Shaping a nanobody against the regulator YhcF

A histidine in the last turn of a helix, with a phenylalanine beside it, is the landmark of this site on YhcF, a GntR-family DNA-binding transcriptional regulator from Corynebacterium. The structures and binding effects described here all come from prediction, not from the bench.

The target, possibly a single domain: MQTQTPLFRQVARLLEDGILDGEYTPGSAVPSSIWLSSFHGINPATARRGLNELIARGILIARRGQPAIVAPDAITALVASRKEELPAALAPLIDEATRVNMTQEELLELVSRVAESRGLYAVQG

The starting nanobody: QVQLQESGGGLVQPGGSLRLSCAASGTFSTIGFVGWYRQAPGKERELVASISYKGRTLYAESVEGRFTISRDNVKNTLYLQMNSLKPEDTAMYYCRDNARNSWGQGTQVTVSS

Co-folded model of the target and the binder:
Amino acid sequence: MQTQTPLFRQVARLLEDGILDGEYTPGSAVPSSIWLSSFHGINPATARRGLNELIARGILIARRGQPAIVAPDAITALVASRKEELPAALAPLIDEATRVNMTQEELLELVSRVAESRGLYAVQG
Amino acid sequence: QVQLQESGGGLVQPGGSLRLSCAASGTFSTIGFVGWYRQAPGKERELVASISYKGRTLYAESVEGRFTISRDNVKNTLYLQMNSLKPEDTAMYYCRDNARNSWGQGTQVTVSS
């Protein structure tokens, strides 16, 4: 069963990534809904809904007549929520590995190789 | 100024696949998004998919899960892999550098039996 991600949630996630990557720092403004709509060629209501989701979650702080700003603890909150998503993202991978009789060691080795190819390296103790 | 050239369009049966390419005469903007937009007869251009220099993506809901956008920053080429094509995907497809508001000439995709 496949669920499509609504465009407004994709806009919200795009902004979250910008915060996590340091493009938008705590206390700084994020783009307005009008700017996002014009720049990406998307419905203004969709862009507004994406921003409002982040405001409702306390990641952004609304300002009257001005673009929203990144909340002081936005990065901490986002890191926590993104880590909570990881187990569910692993489930389909683990199911397929089990189906083809991979050992845990083989799976961890594959994960390490793919992670390193994408810039995620082991930390030495 | 950048010139954009799309290719890879054509006629395909429902359920088929196409891969669109967009070559830039110079470097795509590193600050903004580059993307694919489409226009069906009698309709306005709409977002299909866009991708940032760092790989952040947006997909129209109608294509998410079926289309995949990617970019090669070394070759300055943008791609759209289109799978499970439907008649509703029939349109002229345009490459755009969003930061420069630069558009290609378009490539026609037609999905019919």

Numbering is sequential along each chain, without an antibody scheme. Replaced residues always belong to the binder, and the partners they touch to the target. Each variant is built on and compared with the incumbent, the best design so far.

The first variant changes Gly32 to Phe in CDR1 and Leu58 to Phe in CDR2. The glycine grazes the target's Phe39, while the leucine nestles among Leu7, Gln10, Val11, Leu14 and His40. Predicted affinity falls steeply, and no reliable complex emerges. Either ring could crowd the interface.

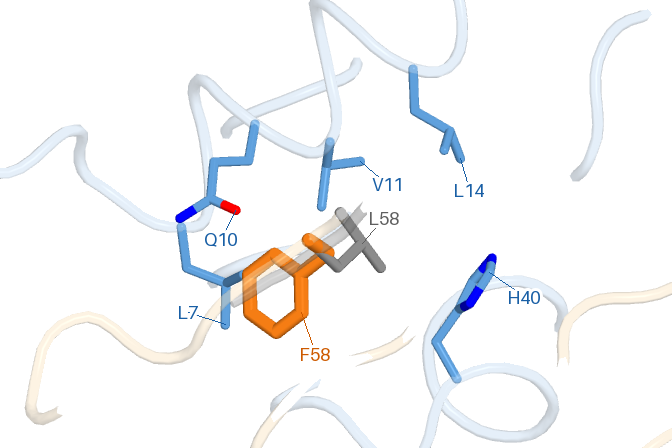
Leu58 to Phe, overlaid on the earlier pose by Leu7, Gln10, Val11, Leu14 and His40, with the old side chain gray, the new orange and the target blue. In every panel, a dashed line is a polar contact in that particular model; the discussion ignores those that don't recur across predictions.

Next come Phe33 to Trp, Thr57 to Ser and Leu58 to Val. Phe33, in CDR1, lies against the target's Leu14, Phe39 and His40, Thr57 brushes Gln10, and Leu58 fills its hollow. The predicted loss is large, with no dependable pose. Valine may reach too little of the hollow, but the replacements cannot be separated.

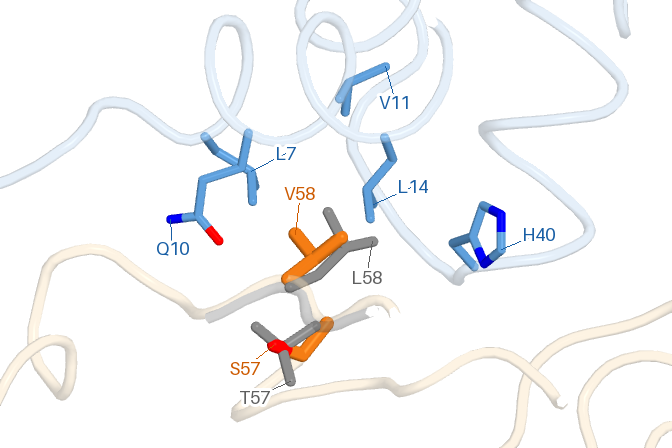
Leu58 to Val and Thr57 to Ser, near Leu7, Gln10, Val11, Leu14 and His40.

Gly32 to Gln comes with Lys54 to Arg in CDR2 and Arg100 to Asp in CDR3. The first two positions skim the target's Phe39 and Asp21 respectively; Arg100 has no stable partner. This variant is much less likely to bind, by the model, which cannot place it. Such sparse contacts do not explain why.

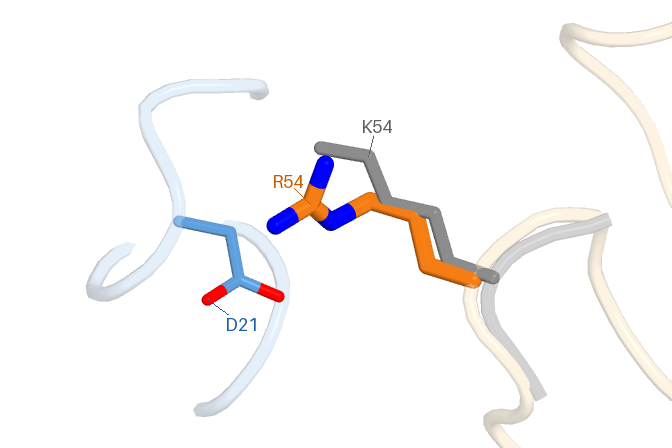
Lys54 to Arg, beside Asp21.

Leu58 to Ile alters the branching in the hollow, while Asn98 to Asp charges a CDR3 residue that rests on the target's Phe39 and hydrogen-bonds to its backbone. The pair is predicted to be severely damaging, leaving no convincing pose. Isoleucine may fit poorly, and aspartate cannot donate a hydrogen bond as the amide can.

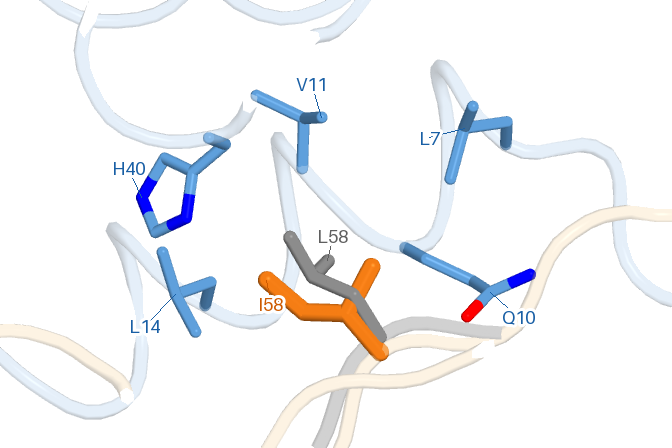
Leu58 to Ile, overlaid on the earlier pose by Leu7, Gln10, Val11, Leu14 and His40.

Phe33 to Tyr adds a hydroxyl to the ring facing Leu14, Phe39 and His40, and Arg96 to Lys changes a CDR3 donor to the backbone of Phe39. Predicted affinity falls sharply and the pose becomes uncertain. A buried hydroxyl or the missing guanidinium could be responsible.

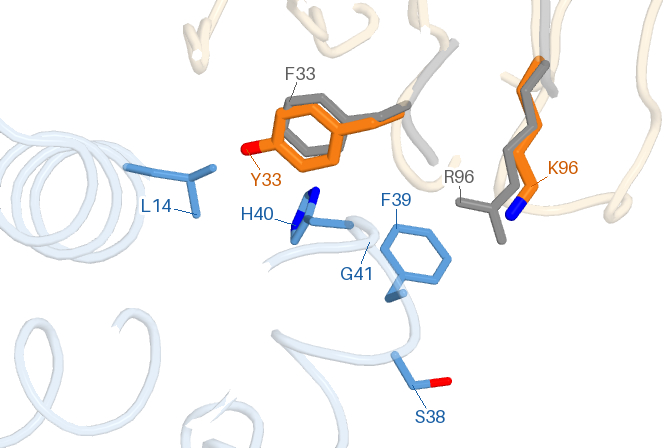
Phe33 to Tyr and Arg96 to Lys, with Leu14, Ser38, Phe39, His40 and Gly41.

Gly32 to Thr, at the edge of the target's Phe39, is paired with Tyr59 to Asp, a CDR2 position whose backbone bonds to Gln10. Predicted affinity rises, making this the incumbent. Thr32 still only grazes Phe39, but Asp59 keeps Gln10 and adds a backbone hydrogen bond to Gln4, as does the binder's Gly65. Although Leu58 loses Leu14 and the binder's Glu64 loosens on Thr5, the target's N-terminal tail may sit better. Neither replacement can take sole credit.

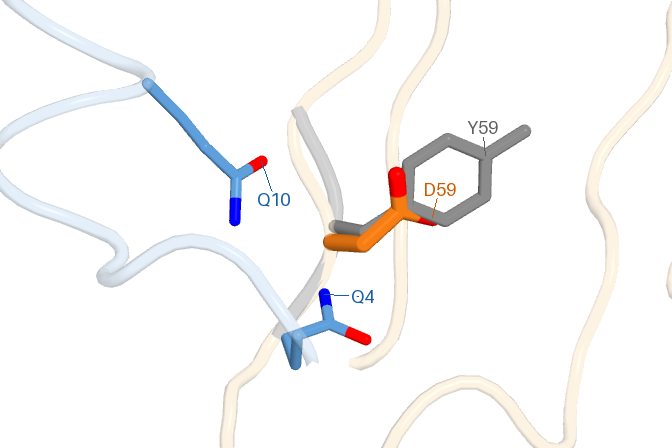
Tyr59 to Asp, with Gln4 and Gln10.

Phe33 to Trp, on its own, enlarges the ring against Leu14, Phe39 and His40. It is predicted to be advantageous and is carried forward. The indole keeps the same partners and probably covers them more fully. Leu58 regains Leu14 and the binder's Ala99 meets Phe39, while a few contacts lapse, including Leu58 with Val11.

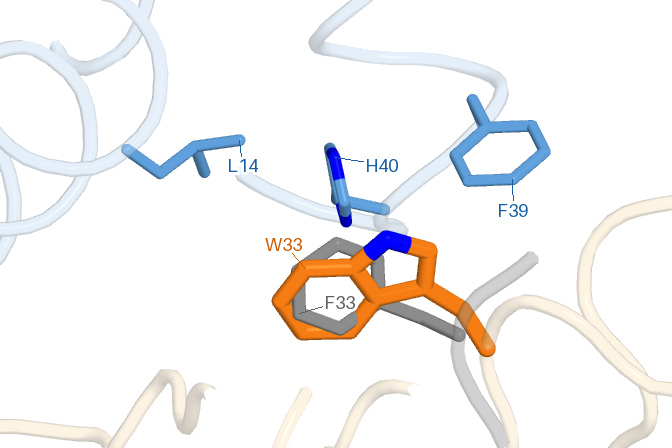
Phe33 to Trp, against Leu14, Phe39 and His40.

Asp59 to Leu changes the residue whose backbone bonds to the target's Gln4 and Gln10. It is predicted to be tolerated, without gain, so the incumbent stays. The Gln10 bond survives and the Gln4 bonds go, but the binder's Glu64 engages Gln4 and Thr5 more closely. The tail apparently has alternative footholds.

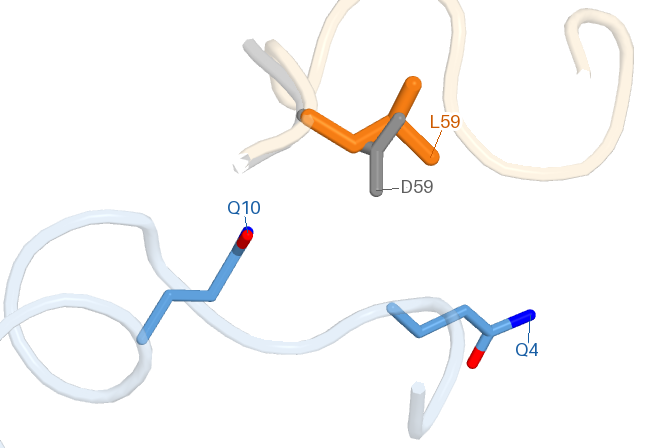
Asp59 to Leu, with Gln4 and Gln10.

Asp59 to Thr, at that same position, accompanies Asn98 to Val, where the amide holds the backbone of Phe39. The result is a predicted loss. Thr59 bonds only to Gln10, and Val98 touches Phe39 without a hydrogen bond. Since leucine at 59 also gave up Gln4 at no cost, Val98 is the likelier cause.

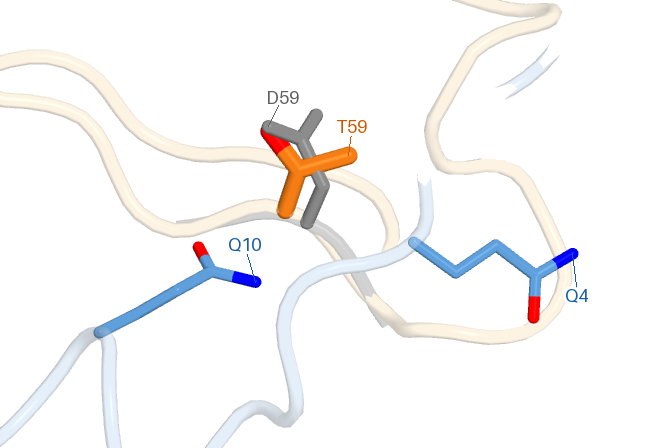
Asp59 to Thr, with Gln4 and Gln10.

Lys54 to Ile, Arg56 to Tyr and Leu58 to Ser all lie in CDR2. Lys54 skims the target's Asp21, Arg56 forms salt bridges with Asp17 and Asp21, and Leu58 contacts Leu7, Gln10, Leu14 and His40. Predicted affinity falls a long way, with no trustworthy pose. Losing both positive charge and hydrophobic packing plausibly explains it.

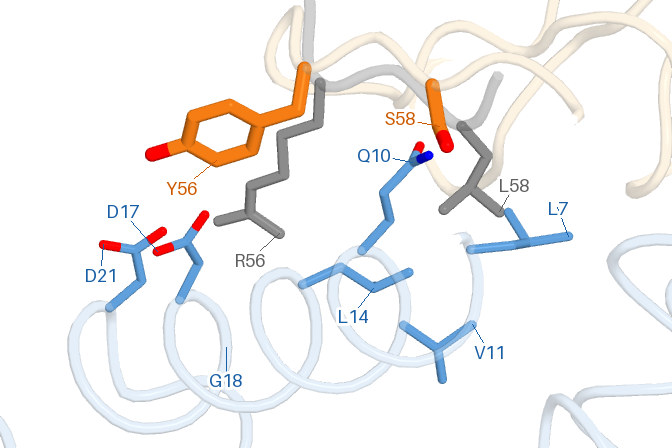
Arg56 to Tyr and Leu58 to Ser, overlaid on the earlier pose by Leu7, Gln10, Leu14, Asp17 and Asp21.

Arg56 to Lys, facing the target's aspartates, is combined with Asp59 to Leu, facing Gln4 and Gln10. Predicted affinity is essentially unchanged, and neither is kept. Lys56 bridges to Asp17 and leans on Leu14 but releases Asp21; Leu59 retains Gln10. The exchanges seem to balance.

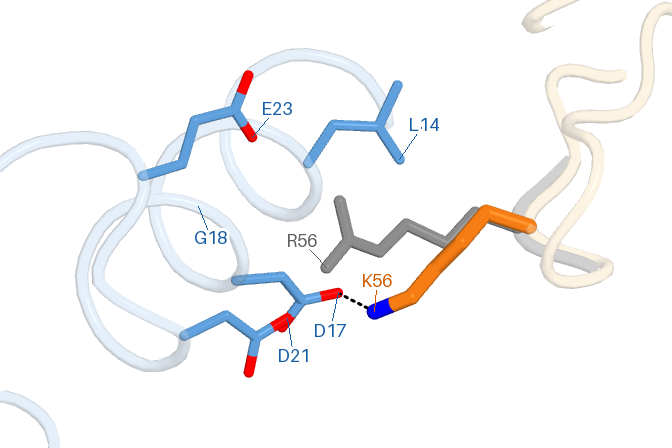
Arg56 to Lys, near Leu14, Asp17, Asp21 and Glu23.

Arg56 to Lys alone isolates the change at Asp17 and Asp21. It is predicted to be tolerated but no better, leaving the incumbent in place. Lysine again trades Asp21 for Leu14, suggesting that either cation can serve.

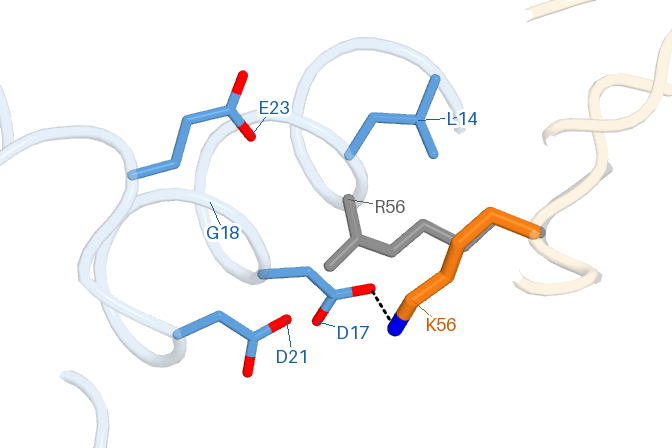
Arg56 to Lys alone, near Leu14, Asp17, Asp21 and Glu23.

Trp33 to Tyr, Leu58 to Gly and Ala99 to Ser change the ring over Leu14, Phe39 and His40, the leucine in the hollow, and a CDR3 methyl on Phe39. A heavy predicted loss follows, with no credible complex. Each removes nonpolar surface or adds polarity, which probably weakens the core.

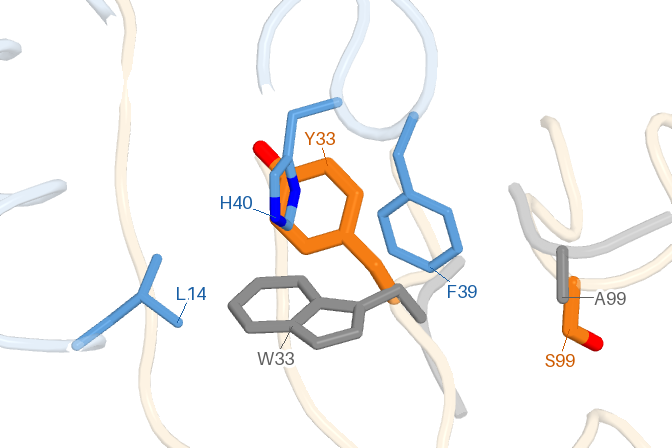
Trp33 to Tyr and Ala99 to Ser, overlaid on the earlier pose by Leu14, Phe39 and His40.

Arg56 to Lys, Asp59 to Val and Ala99 to Asp alter residues touching, respectively, the target's aspartates, Gln4 and Gln10, and Phe39. This variant is more likely to bind, by the model, and becomes the incumbent. Lys56 now reaches both Asp17 and Asp21 as well as Leu14. Val59 keeps the Gln10 bond, the binder's Glu64 tightens on the tail, and Asp99 only brushes Phe39. Lysine alone was neutral, so the gain presumably needs at least one of its companions.

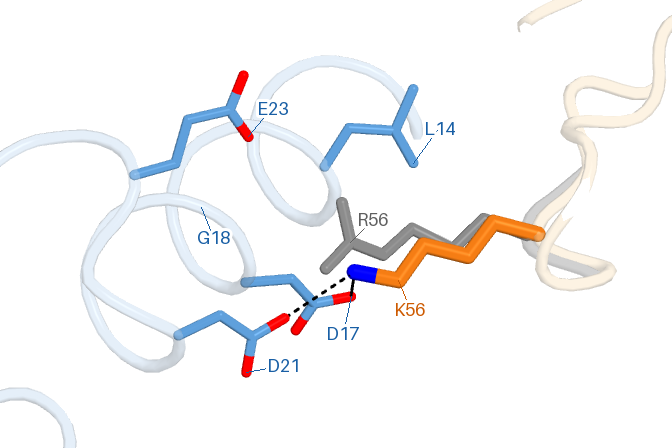
Arg56 to Lys in this combination, near Leu14, Asp17, Asp21 and Glu23.

Trp33 to Tyr and Leu58 to Asp change residues that share the target's Leu14 and His40. They are predicted to be very damaging, and no reliable pose remains. Burying a carboxylate among leucines is probably costly, though tyrosine may contribute.

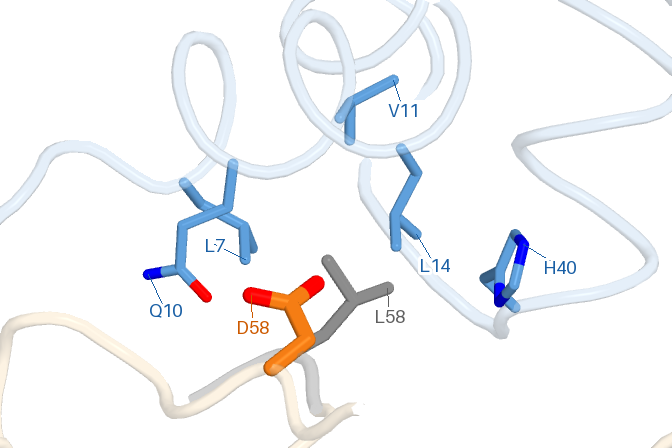
Leu58 to Asp, overlaid on the earlier pose by Leu7, Gln10, Val11, Leu14 and His40.

Leu58 to Pro, in the hollow, comes with Val59 to Tyr, at the backbone bond to Gln10. Predicted affinity falls drastically, without a settled pose. The starting design accommodated Tyr59, so suspicion rests on proline, which could distort the strand.

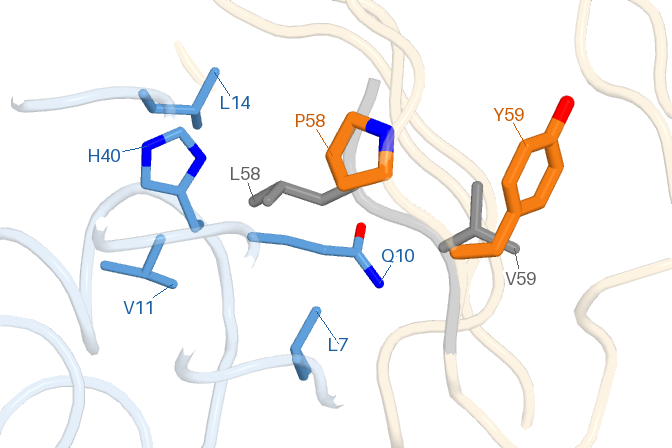
Leu58 to Pro and Val59 to Tyr, overlaid on the earlier pose by Leu7, Gln10, Val11, Leu14 and His40.

Arg96 to Phe replaces a side chain now bonded to the backbone of the target's Ser38 and Phe39. The predicted loss is large. Phe96 finds no lasting partner, the pose shifts, and the binder's Tyr37 leaves Gly41. Carbonyls exposed at a helix end favor donors, and a phenyl ring offers none.

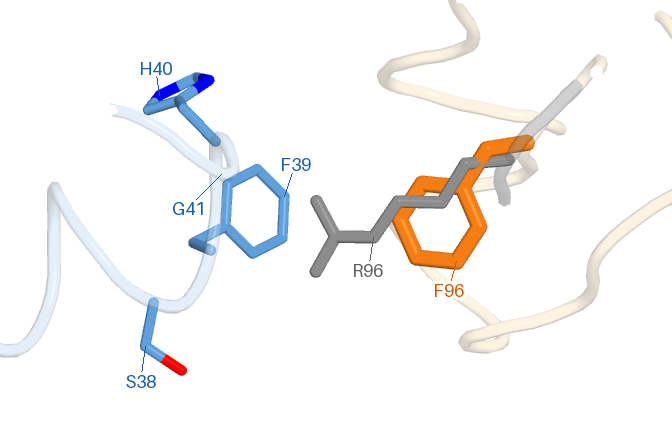
Arg96 to Phe, by Ser38, Phe39, His40 and Gly41.

Leu58 to Gly removes the side chain contacting Leu7, Gln10, Leu14 and His40. The variant is far less likely to bind, by the model, and cannot be placed with confidence. An emptied hollow, perhaps with a looser backbone, seems enough to undo the interface.

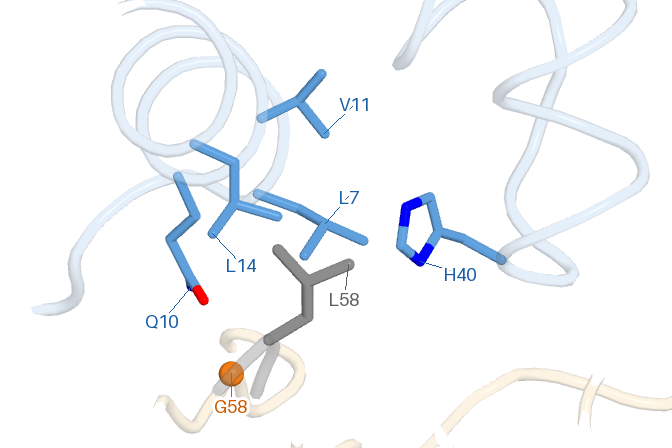
Leu58 to Gly, overlaid on the earlier pose by Leu7, Gln10, Val11, Leu14 and His40.

Trp33 to Leu puts a smaller, aliphatic group against Leu14, Phe39 and His40. Predicted affinity falls. Leu33 keeps Phe39 and His40 but misses Leu14, while the binder's Tyr37 and Asn98 lose packing on His40 and Phe39 respectively. Leucine appears too small to span the patch.

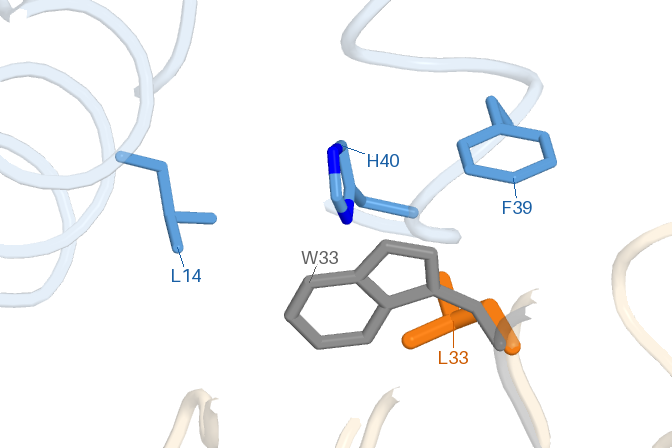
Trp33 to Leu, against Leu14, Phe39 and His40.

The best design therefore carries Thr32, Trp33, Lys56, Val59 and Asp99, with a confidently modelled interface and a large predicted gain over the start.

Its sequence: QVQLQESGGGLVQPGGSLRLSCAASGTFSTITWVGWYRQAPGKERELVASISYKGKTLVAESVEGRFTISRDNVKNTLYLQMNSLKPEDTAMYYCRDNDRNSWGQGTQVTVSS

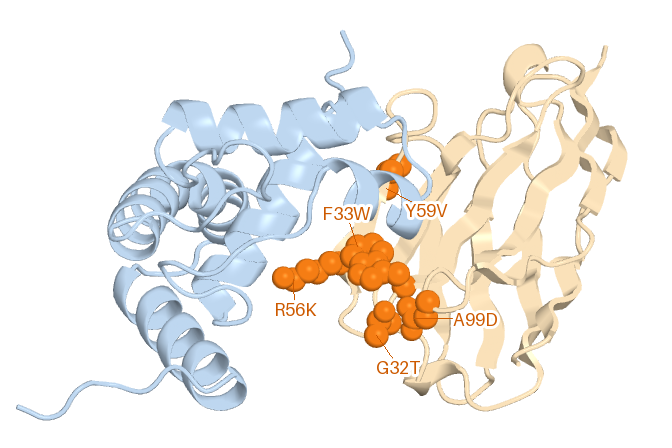
The final complex, target pale blue and binder pale orange, with side chains that differ from the start as orange spheres.

The predictions favor a hydrophobic core over the target's Leu7, Leu14, Phe39 and His40, supplied by tryptophan at binder position 33 and leucine at 58. Every variant replacing Leu58 fares far worse, though only glycine was tested alone. Around that core, they favor hydrogen-bond donors, Arg96 and Asn98, for the backbone at the target's helix end, and a cation at 56 for Asp17 and Asp21. Position 59 binds Gln10 through its backbone and accepts varied side chains. The binder's framework residues Tyr37, Leu47, Glu61 and Glu64 complete the interface but were never varied. What the predictions discourage is shrinking the core, making it polar, or trading the helix-end donors for nonpolar groups.